# Fitting a minibinder to an AsnC-type bacterial protein

The surface covered by the binder consisted of an exposed β-strand edge, a neighbouring helix and a stretch of hydrophobic side chains running out to a loop. It belonged to a bacterial HTH asnC-type domain-containing protein. All structures and binding outcomes described here were computed, and none was measured.

Target sequence: MGLLVKLDALDVRILETLQNNGKLSNVDLAKIVGLSPSPCLARVKALEGQGLISRYVALLDPEVLGRLMSVFIQVRLERQAVEQLGVFENAVAGFPEVMECYLMTGEADYMLRVIVPNLGALQQFIERLSRIEGVANIRSSFALKQVKYNTAYPVRDITKWNSK

Starting minibinder, 85 residues: SSLEIVLEFDGITNILVLNKNGSIVSLHLSDGTIIPASVITSEDVQALIEELEEIANSGDPDWKKKFKDKMDDFSDDLIERWRKQ

A model of the two together, with the target as the first chain:
Amino acid sequence: MGLLVKLDALDVRILETLQNNGKLSNVDLAKIVGLSPSPCLARVKALEGQGLISRYVALLDPEVLGRLMSVFIQVRLERQAVEQLGVFENAVAGFPEVMECYLMTGEADYMLRVIVPNLGALQQFIERLSRIEGVANIRSSFALKQVKYNTAYPVRDITKWNSK
Amino acid sequence: SSLEIVLEFDGITNILVLNKNGSIVSLHLSDGTIIPASVITSEDVQALIEELEEIANSGDPDWKKKFKDKMDDFSDDLIERWRKQ
Repeated sequence: MGLLVKLDALDVRILETLQNNGKLSNVDLAKIVGLSPSPCLARVKALEGQGLISRYVALLDPEVLGRLMSVFIQVRLERQAVEQLGVFENAVAGFPEVMECYLMTGEADYMLRVIVPNLGALQQFIERLSRIEGVANIRSSFALKQVKYNTAYPVRDITKWNSK
Repeated sequence: SSLEIVLEFDGITNILVLNKNGSIVSLHLSDGTIIPASVITSEDVQALIEELEEIANSGDPDWKKKFKDKMDDFSDDLIERWRKQ
């Protein structure tokens, strides 16, 4: 697993464009990046086939979905045996409220971002989380304001990080 | 084990402690005061969070002061409720 894919300037322009609008027709994408449709399609298919473009998704506006609370939860386990980590990770994978889960360096073992509609729902979620074997501490904090949320990797900059 | 919901800001501590069933046990303040669950409802805490959210997103240059005032009012109201028990 590595960033061994070599990207030229046209591949970078394709990725920049698609990360901001994945629903573009190939004709419109080709026009934007300065290719005719056939070579543009070939490049897109290559990027998909290499696994660099992993999937296409719609991003929803959470304001339209109603009141949602974003909560960051720090979890510490009683011990860090490999078996206990797998138990926690498998349980969390089944929780639809969990948007992100990271194994962390530092005091907490895991950092979760969860979405709940209100405090009562958070309390119920914490109950379920606490029942996972090995959970010692759970510390939750509300995200009151989302200052930035960016799904587009800065591919042009990243290629410079790996140059030479 | 400890289960906590943290409502801390700028030196003001409101830490909600839960039991293993997810129920509120107490609210812990920065001065060491422990307010019992008998005077705390989930609705009280929900209302506070909603007000803090509104203040944080208001664009008001005085938002820090309003934030602290609201958190202080919250704990003061609970202490008064407790004294009446």

In the starting model, the binder's first strand paired with the target's edge strand through backbone hydrogen bonds to A136, I138 and S140. The binder's first helix lay across target residues L119, M69, F142 and L144. Each mutant was made from, and compared with, the best design so far, called the baseline. All changes were in the binder.

## 1. I24D

The predicted affinity of the I24D mutant came out far behind that of the baseline. I24, in a binder loop, had only grazed target Q123, yet with aspartate there the binder could not be placed reliably. So slight a contact does not explain the loss; the isoleucine may have supported the binder's own fold. The change was dropped.

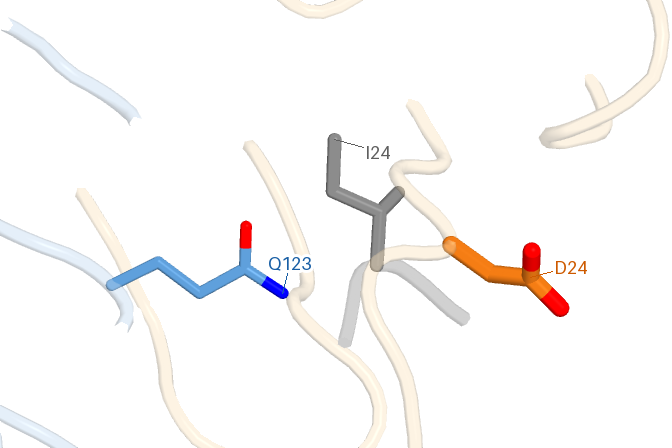
I24D beside target Q123, with the old side chain in gray, the new one in orange and the target in blue. Only one of the repeated predictions is pictured each time, with dashes for its possible hydrogen bonds; the text follows the consensus of the predictions, so the two can differ.

## 2. I5E

With I5E, predicted affinity was sharply lowered relative to the baseline. I5, on the first strand, had nestled against target L122, I126 and F142, whereas the mutant had no dependable binding arrangement. Burying a carboxylate among nonpolar groups strips away its water without supplying a partner, which probably explains the result. Isoleucine stayed.

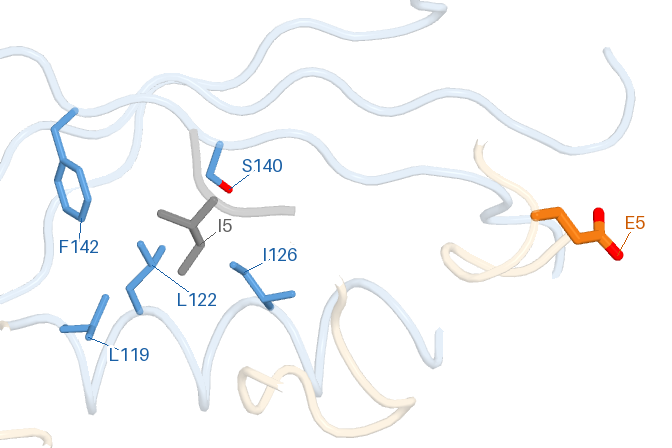
I5E, laid onto the earlier design's pose, with target L119, L122, I126, S140 and F142.

## 3. I49M

In the model, I49M appeared to leave the binder worse at binding the target. From the first helix, I49 had touched target M69 and F142, but methionine kept only F142. Binder A56 gained contact with target L144 while binder E53 lost it, and the salt bridge from binder E8 to target R139 disappeared. The flexible, unbranched chain may have fitted this site less snugly, and it was not kept.

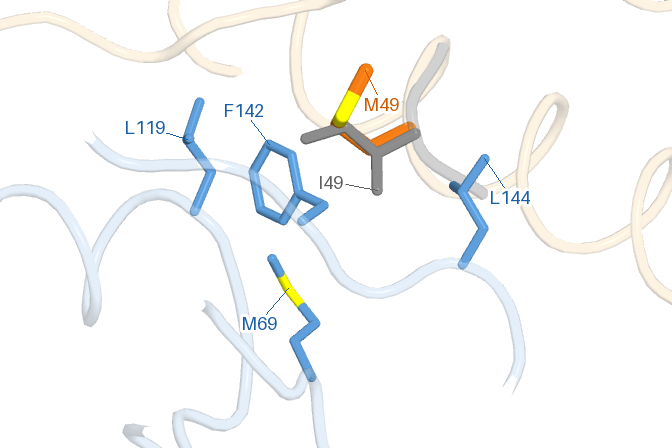
I49M among target M69, L119, F142 and L144.

## 4. L3Y

The change modelled here was L3Y, and it appeared to enhance binding. L3, on the first strand, had rested against target I126, S130 and I138; tyrosine retained the last two. Elsewhere, binder K20 settled against target S130, and the backbone of binder A56 formed a hydrogen bond to target K145. A ring with a polar tip plausibly suits a site bordered by both isoleucine and serine. This mutant became the baseline.

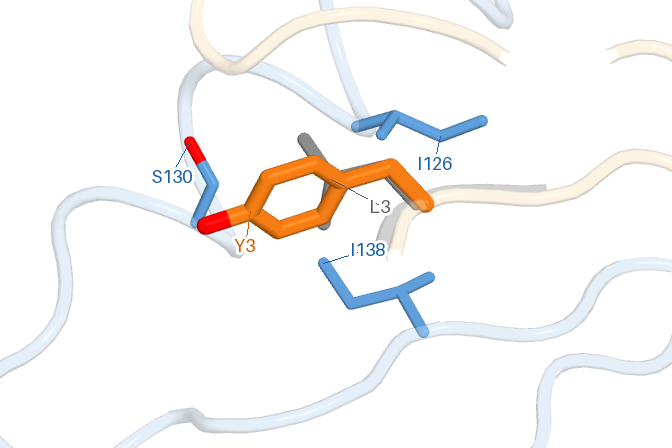
L3Y with target I126, S130 and I138.

## 5. E50D

Set against the new baseline, the predicted affinity of E50D came out about even. E50, on the first helix, had scarcely reached target R67, whereas aspartate made a salt bridge with it. However, binder I49, E53 and A56 lost their respective contacts with target M69, L144 and K145. Gain and losses may have cancelled, and E50 was retained.

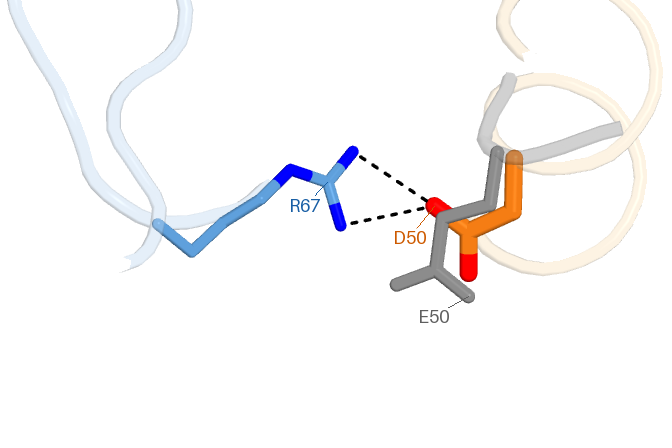
E50D next to target R67.

## 6. E4R

E4R lowered the computed affinity relative to the baseline. Both residues made the strand-pairing backbone hydrogen bonds to target I138 and S140, but only glutamate formed a salt bridge with target R139. Replacing that attraction with a like charge was the probable cost, so the baseline kept E4.

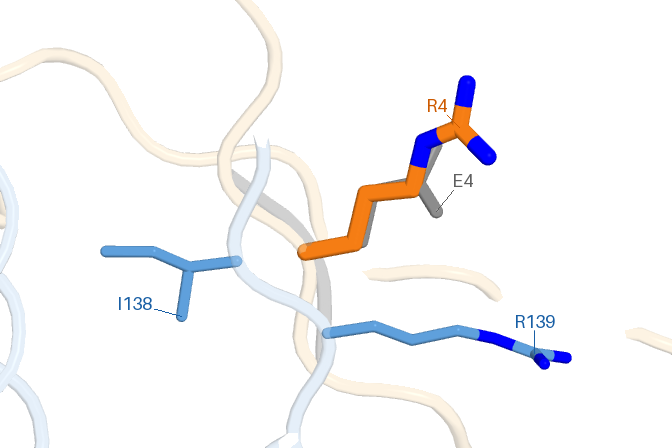
E4R with target I138 and R139.

## 7. I24S and E53K

Together, I24S and E53K appeared to leave the modelled binder far worse at binding. Loop residue I24 had brushed target Q123, and helix residue E53 had leaned on target L144; the mutant could not be positioned with confidence. The earlier I24D result casts suspicion on the loss of isoleucine, but neither of these changes was tested alone. Both were discarded.

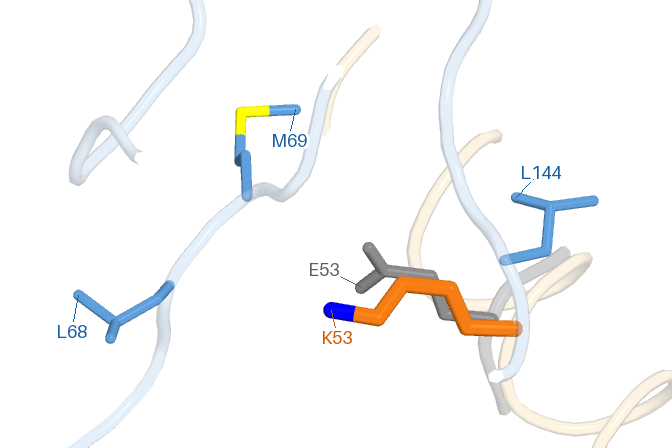
E53K near target L68, M69 and L144.

## 8. L18F

When L18F was modelled, it appeared to impair binding severely. L18, on the second strand, had lain against target I126, and no trustworthy complex emerged with phenylalanine. Since both side chains are hydrophobic, shape is the likelier cause: a rigid ring may have crowded the interface or the binder's core. Leucine stayed.

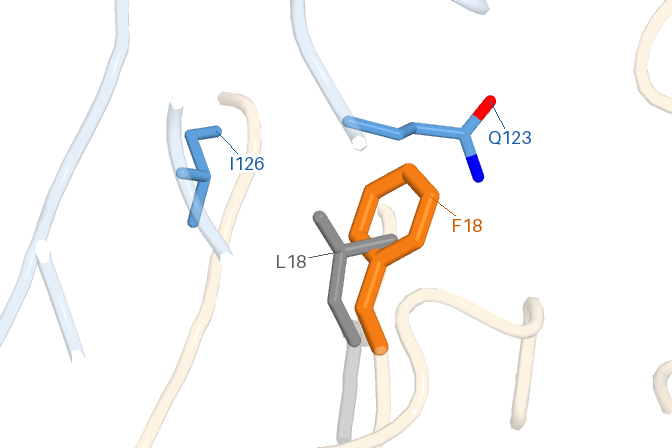
L18F with target Q123 and I126.

## 9. S23T

The predicted affinity of S23T came out roughly level with the baseline. Serine and threonine alike made only glancing contact from this loop to target Q123, although binder K20 gained contact with target R131. This peripheral site seemed indifferent to an extra methyl group, and the change was not carried forward.

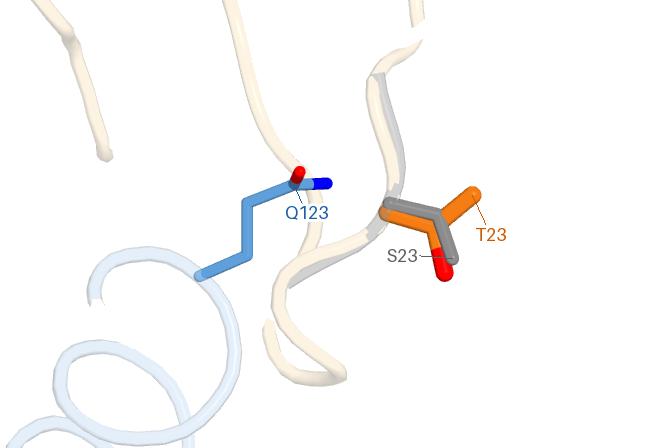
S23T beside target Q123.

## 10. I49W

Relative to the baseline, I49W lowered the expected affinity. Tryptophan kept isoleucine's contacts with target M69 and F142 and reached A143 and L144 too. Binder S2 gained a hydrogen bond to target N137, but binder L52 and E53 lost touch with target L144, and binder A56 exchanged its hydrogen bond to target K145 for contact with L144. The bulky ring seems to have made its contacts at its neighbours' expense. It was rejected.

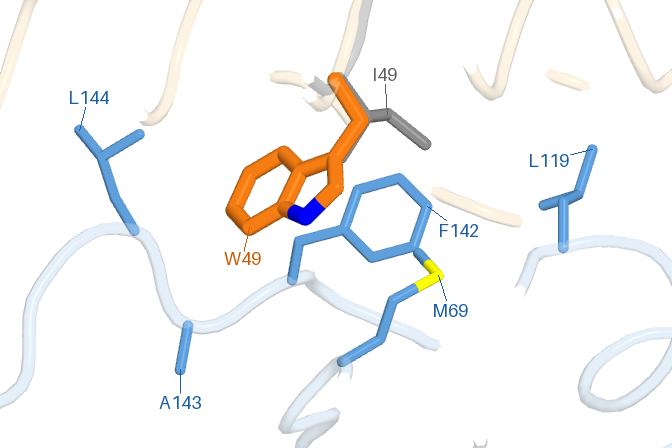
I49W among target M69, L119, F142, A143 and L144.

## 11. K20E

In the model, K20E appeared to leave binding no better or worse. Glutamate at this loop position lost lysine's close packing with target S130 but preserved the backbone hydrogen bond to it. Tolerance of a charge reversal suggests that the positive charge contributed little overall. The baseline stood.

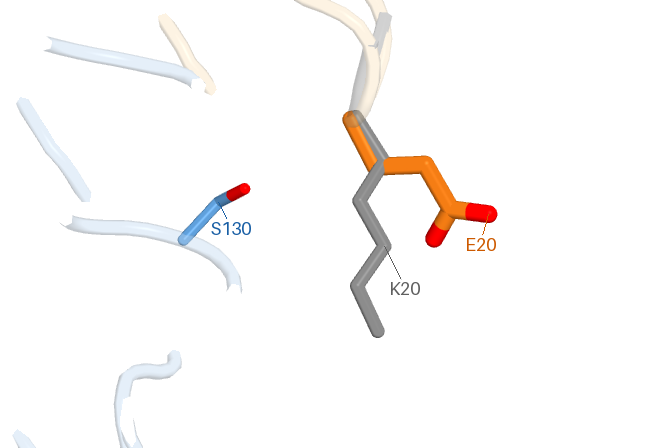
K20E next to target S130.

## 12. L52M

Modelled next, L52M appeared to leave binding essentially unaffected. Methionine, like leucine, reached from the first helix to target L144, and binder K20 picked up contact with target R131. One medium-sized nonpolar chain apparently served as well as the other, and leucine was kept.

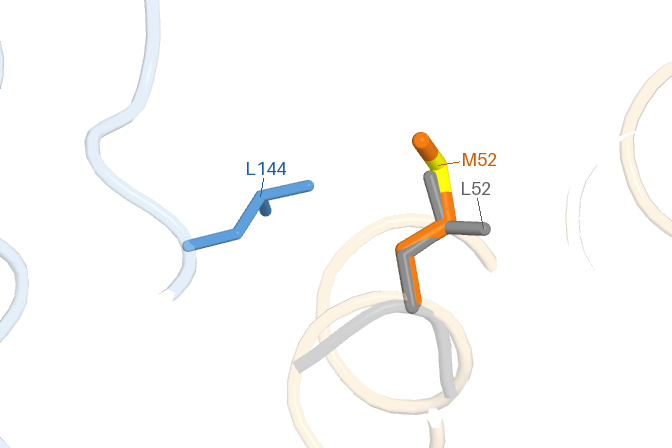
L52M against target L144.

## 13. E50F

The computed affinity of E50F came out about even with the baseline. Where glutamate had only skimmed target R67, phenylalanine lay against both R67 and M69. As with aspartate here, added contact brought no clear benefit, perhaps because the position lies at the solvent-exposed rim. The change was set aside.

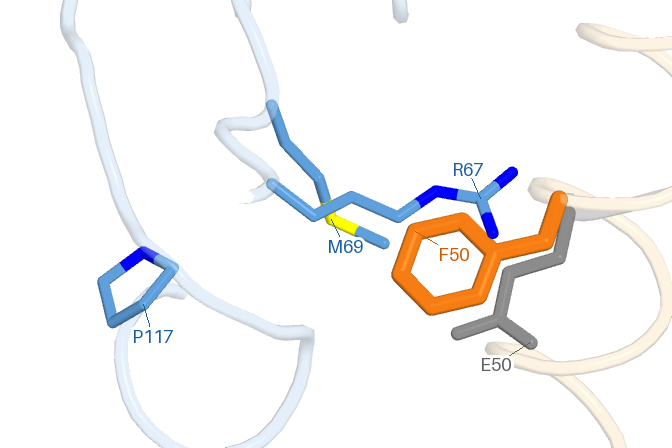
E50F with target R67, M69 and P117.

## 14. F67I

With F67I, predicted affinity was raised relative to the baseline. Binder F67, on the second helix, had pressed against target L144, which isoleucine hardly reached. The gains lay elsewhere: binder S1 hydrogen-bonded to the backbone of target A136, binder V6 met target S140, and binder A56 traded its hydrogen bond to target K145 for contact with L144. The smaller side chain may have let the whole binder settle more closely. F67I joined L3Y in the baseline.

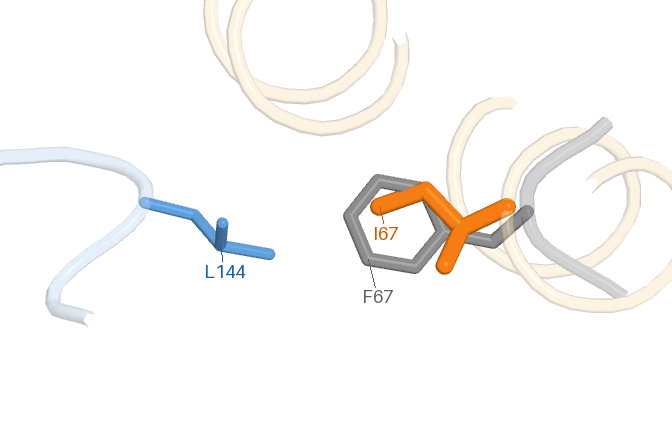
F67I near target L144.

## 15. K20T

K20T appeared to leave the modelled binder worse at binding. Threonine kept the backbone hydrogen bond to target S130 but lost the packing against it, and binder N21 lost its hydrogen bond to target R131. Glutamate had shed the same packing harmlessly in the earlier baseline, so threonine's branching close to the backbone may instead have disturbed the loop. Lysine stayed.

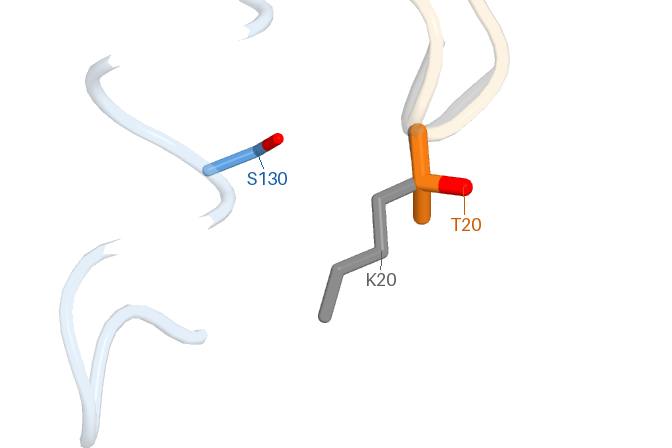
K20T beside target S130.

## 16. N21H

N21H neither clearly raised nor lowered the predicted affinity. Asparagine's hydrogen bond from this loop to target R131 gave way to a faint contact between histidine and target E127, while binder Y3 gained contact with target I126. The bond was apparently dispensable or compensated, so its loss alone may not explain K20T. The baseline was unchanged.

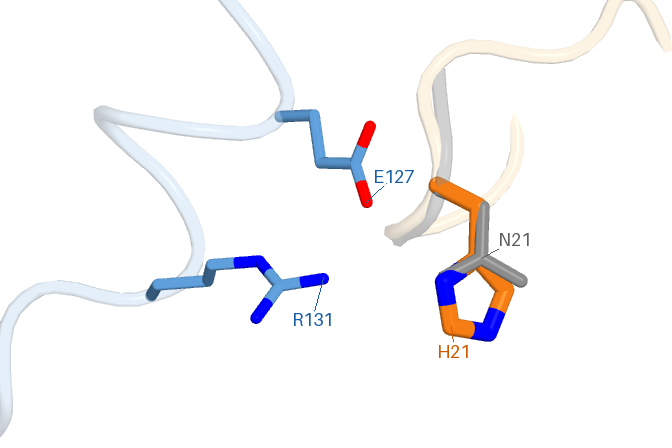
N21H with target E127 and R131.

## 17. I49V and E53I

In the model, I49V and E53I together appeared to leave the binder better at binding. On the first helix, valine preserved the contacts with target M69 and F142. I53 still lay against target L144 but gave up the salt bridge that E53 made to target R67 in this baseline, and binder E50 also lost packing with R67. Isoleucine may have been a better nonpolar partner for L144, or valine an easier fit, but the credit cannot be divided. Both changes entered the baseline.

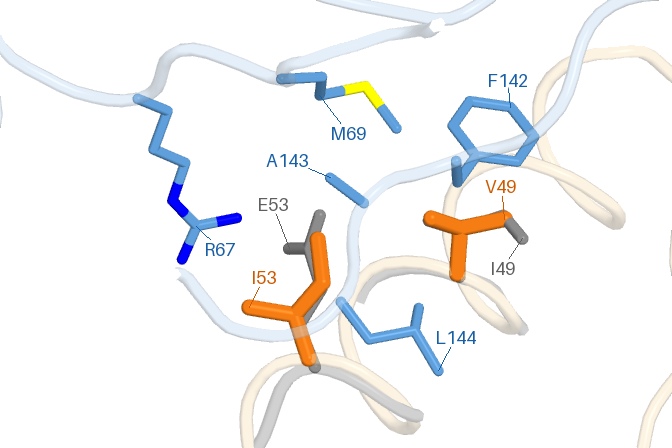
I49V and E53I with target R67, M69, F142, A143 and L144.

## 18. Y3W

The change modelled here was Y3W, and it appeared to impair binding. Tryptophan touched target S130 and I138 just as tyrosine had, so the contacts do not explain the difference. The larger ring or the missing hydroxyl may have mattered. Tyrosine was retained.

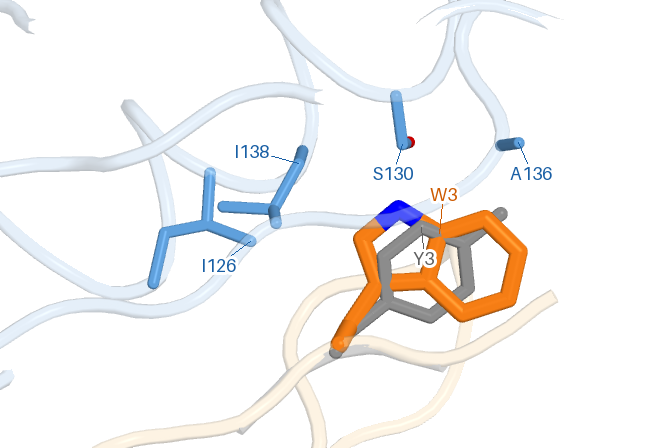
Y3W among target I126, S130, A136 and I138.

## The resulting design and what the target wants

The best design carried L3Y, I49V, E53I and F67I. It was predicted to bind far better than the starting binder, and its interface was modelled with confidence.

Final sequence: SSYEIVLEFDGITNILVLNKNGSIVSLHLSDGTIIPASVITSEDVQALVEELIEIANSGDPDWKKKIKDKMDDFSDDLIERWRKQ

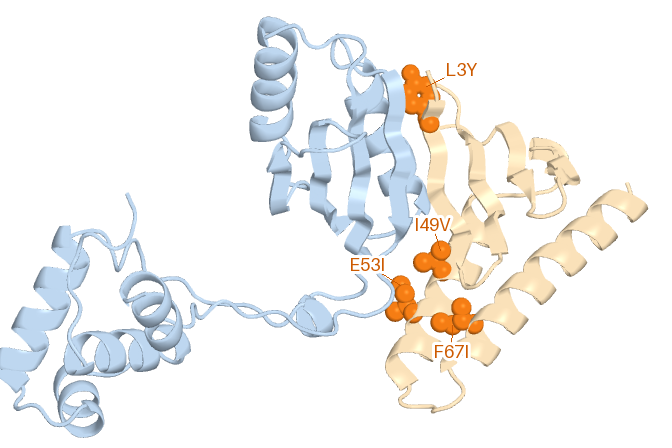
The final complex, with the target in pale blue, the binder in pale orange and side chains that differ from the start as orange spheres.

The predictions favor a binder strand whose backbone, at positions 2, 4 and 6, pairs with target A136, I138 and S140. Along it, they favor tyrosine at position 3, an acidic side chain at 4 facing target R139, and a hydrophobic one at 5 against target L122, I126 and F142. Nearby, binder L18 and I24 appear worth preserving, even though I24 makes little direct contact.

On the binder's helices, the predictions favor compact aliphatic side chains: a small branched residue at 49 against target M69 and F142, nonpolar residues at 52 and 53 around target L144, and isoleucine over phenylalanine at 67. The support for V49 and I53 applies to them as a pair. Binder positions 21, 23 and 50 tolerated the changes tried without gaining from them.

The models disfavor a positive charge at binder position 4, a buried charge at 5, aspartate at 24, threonine at 20, and longer or bulkier replacements for Y3, L18 or the branched residue at 49. On this surface, a comfortable fit appears to matter more than additional contacts.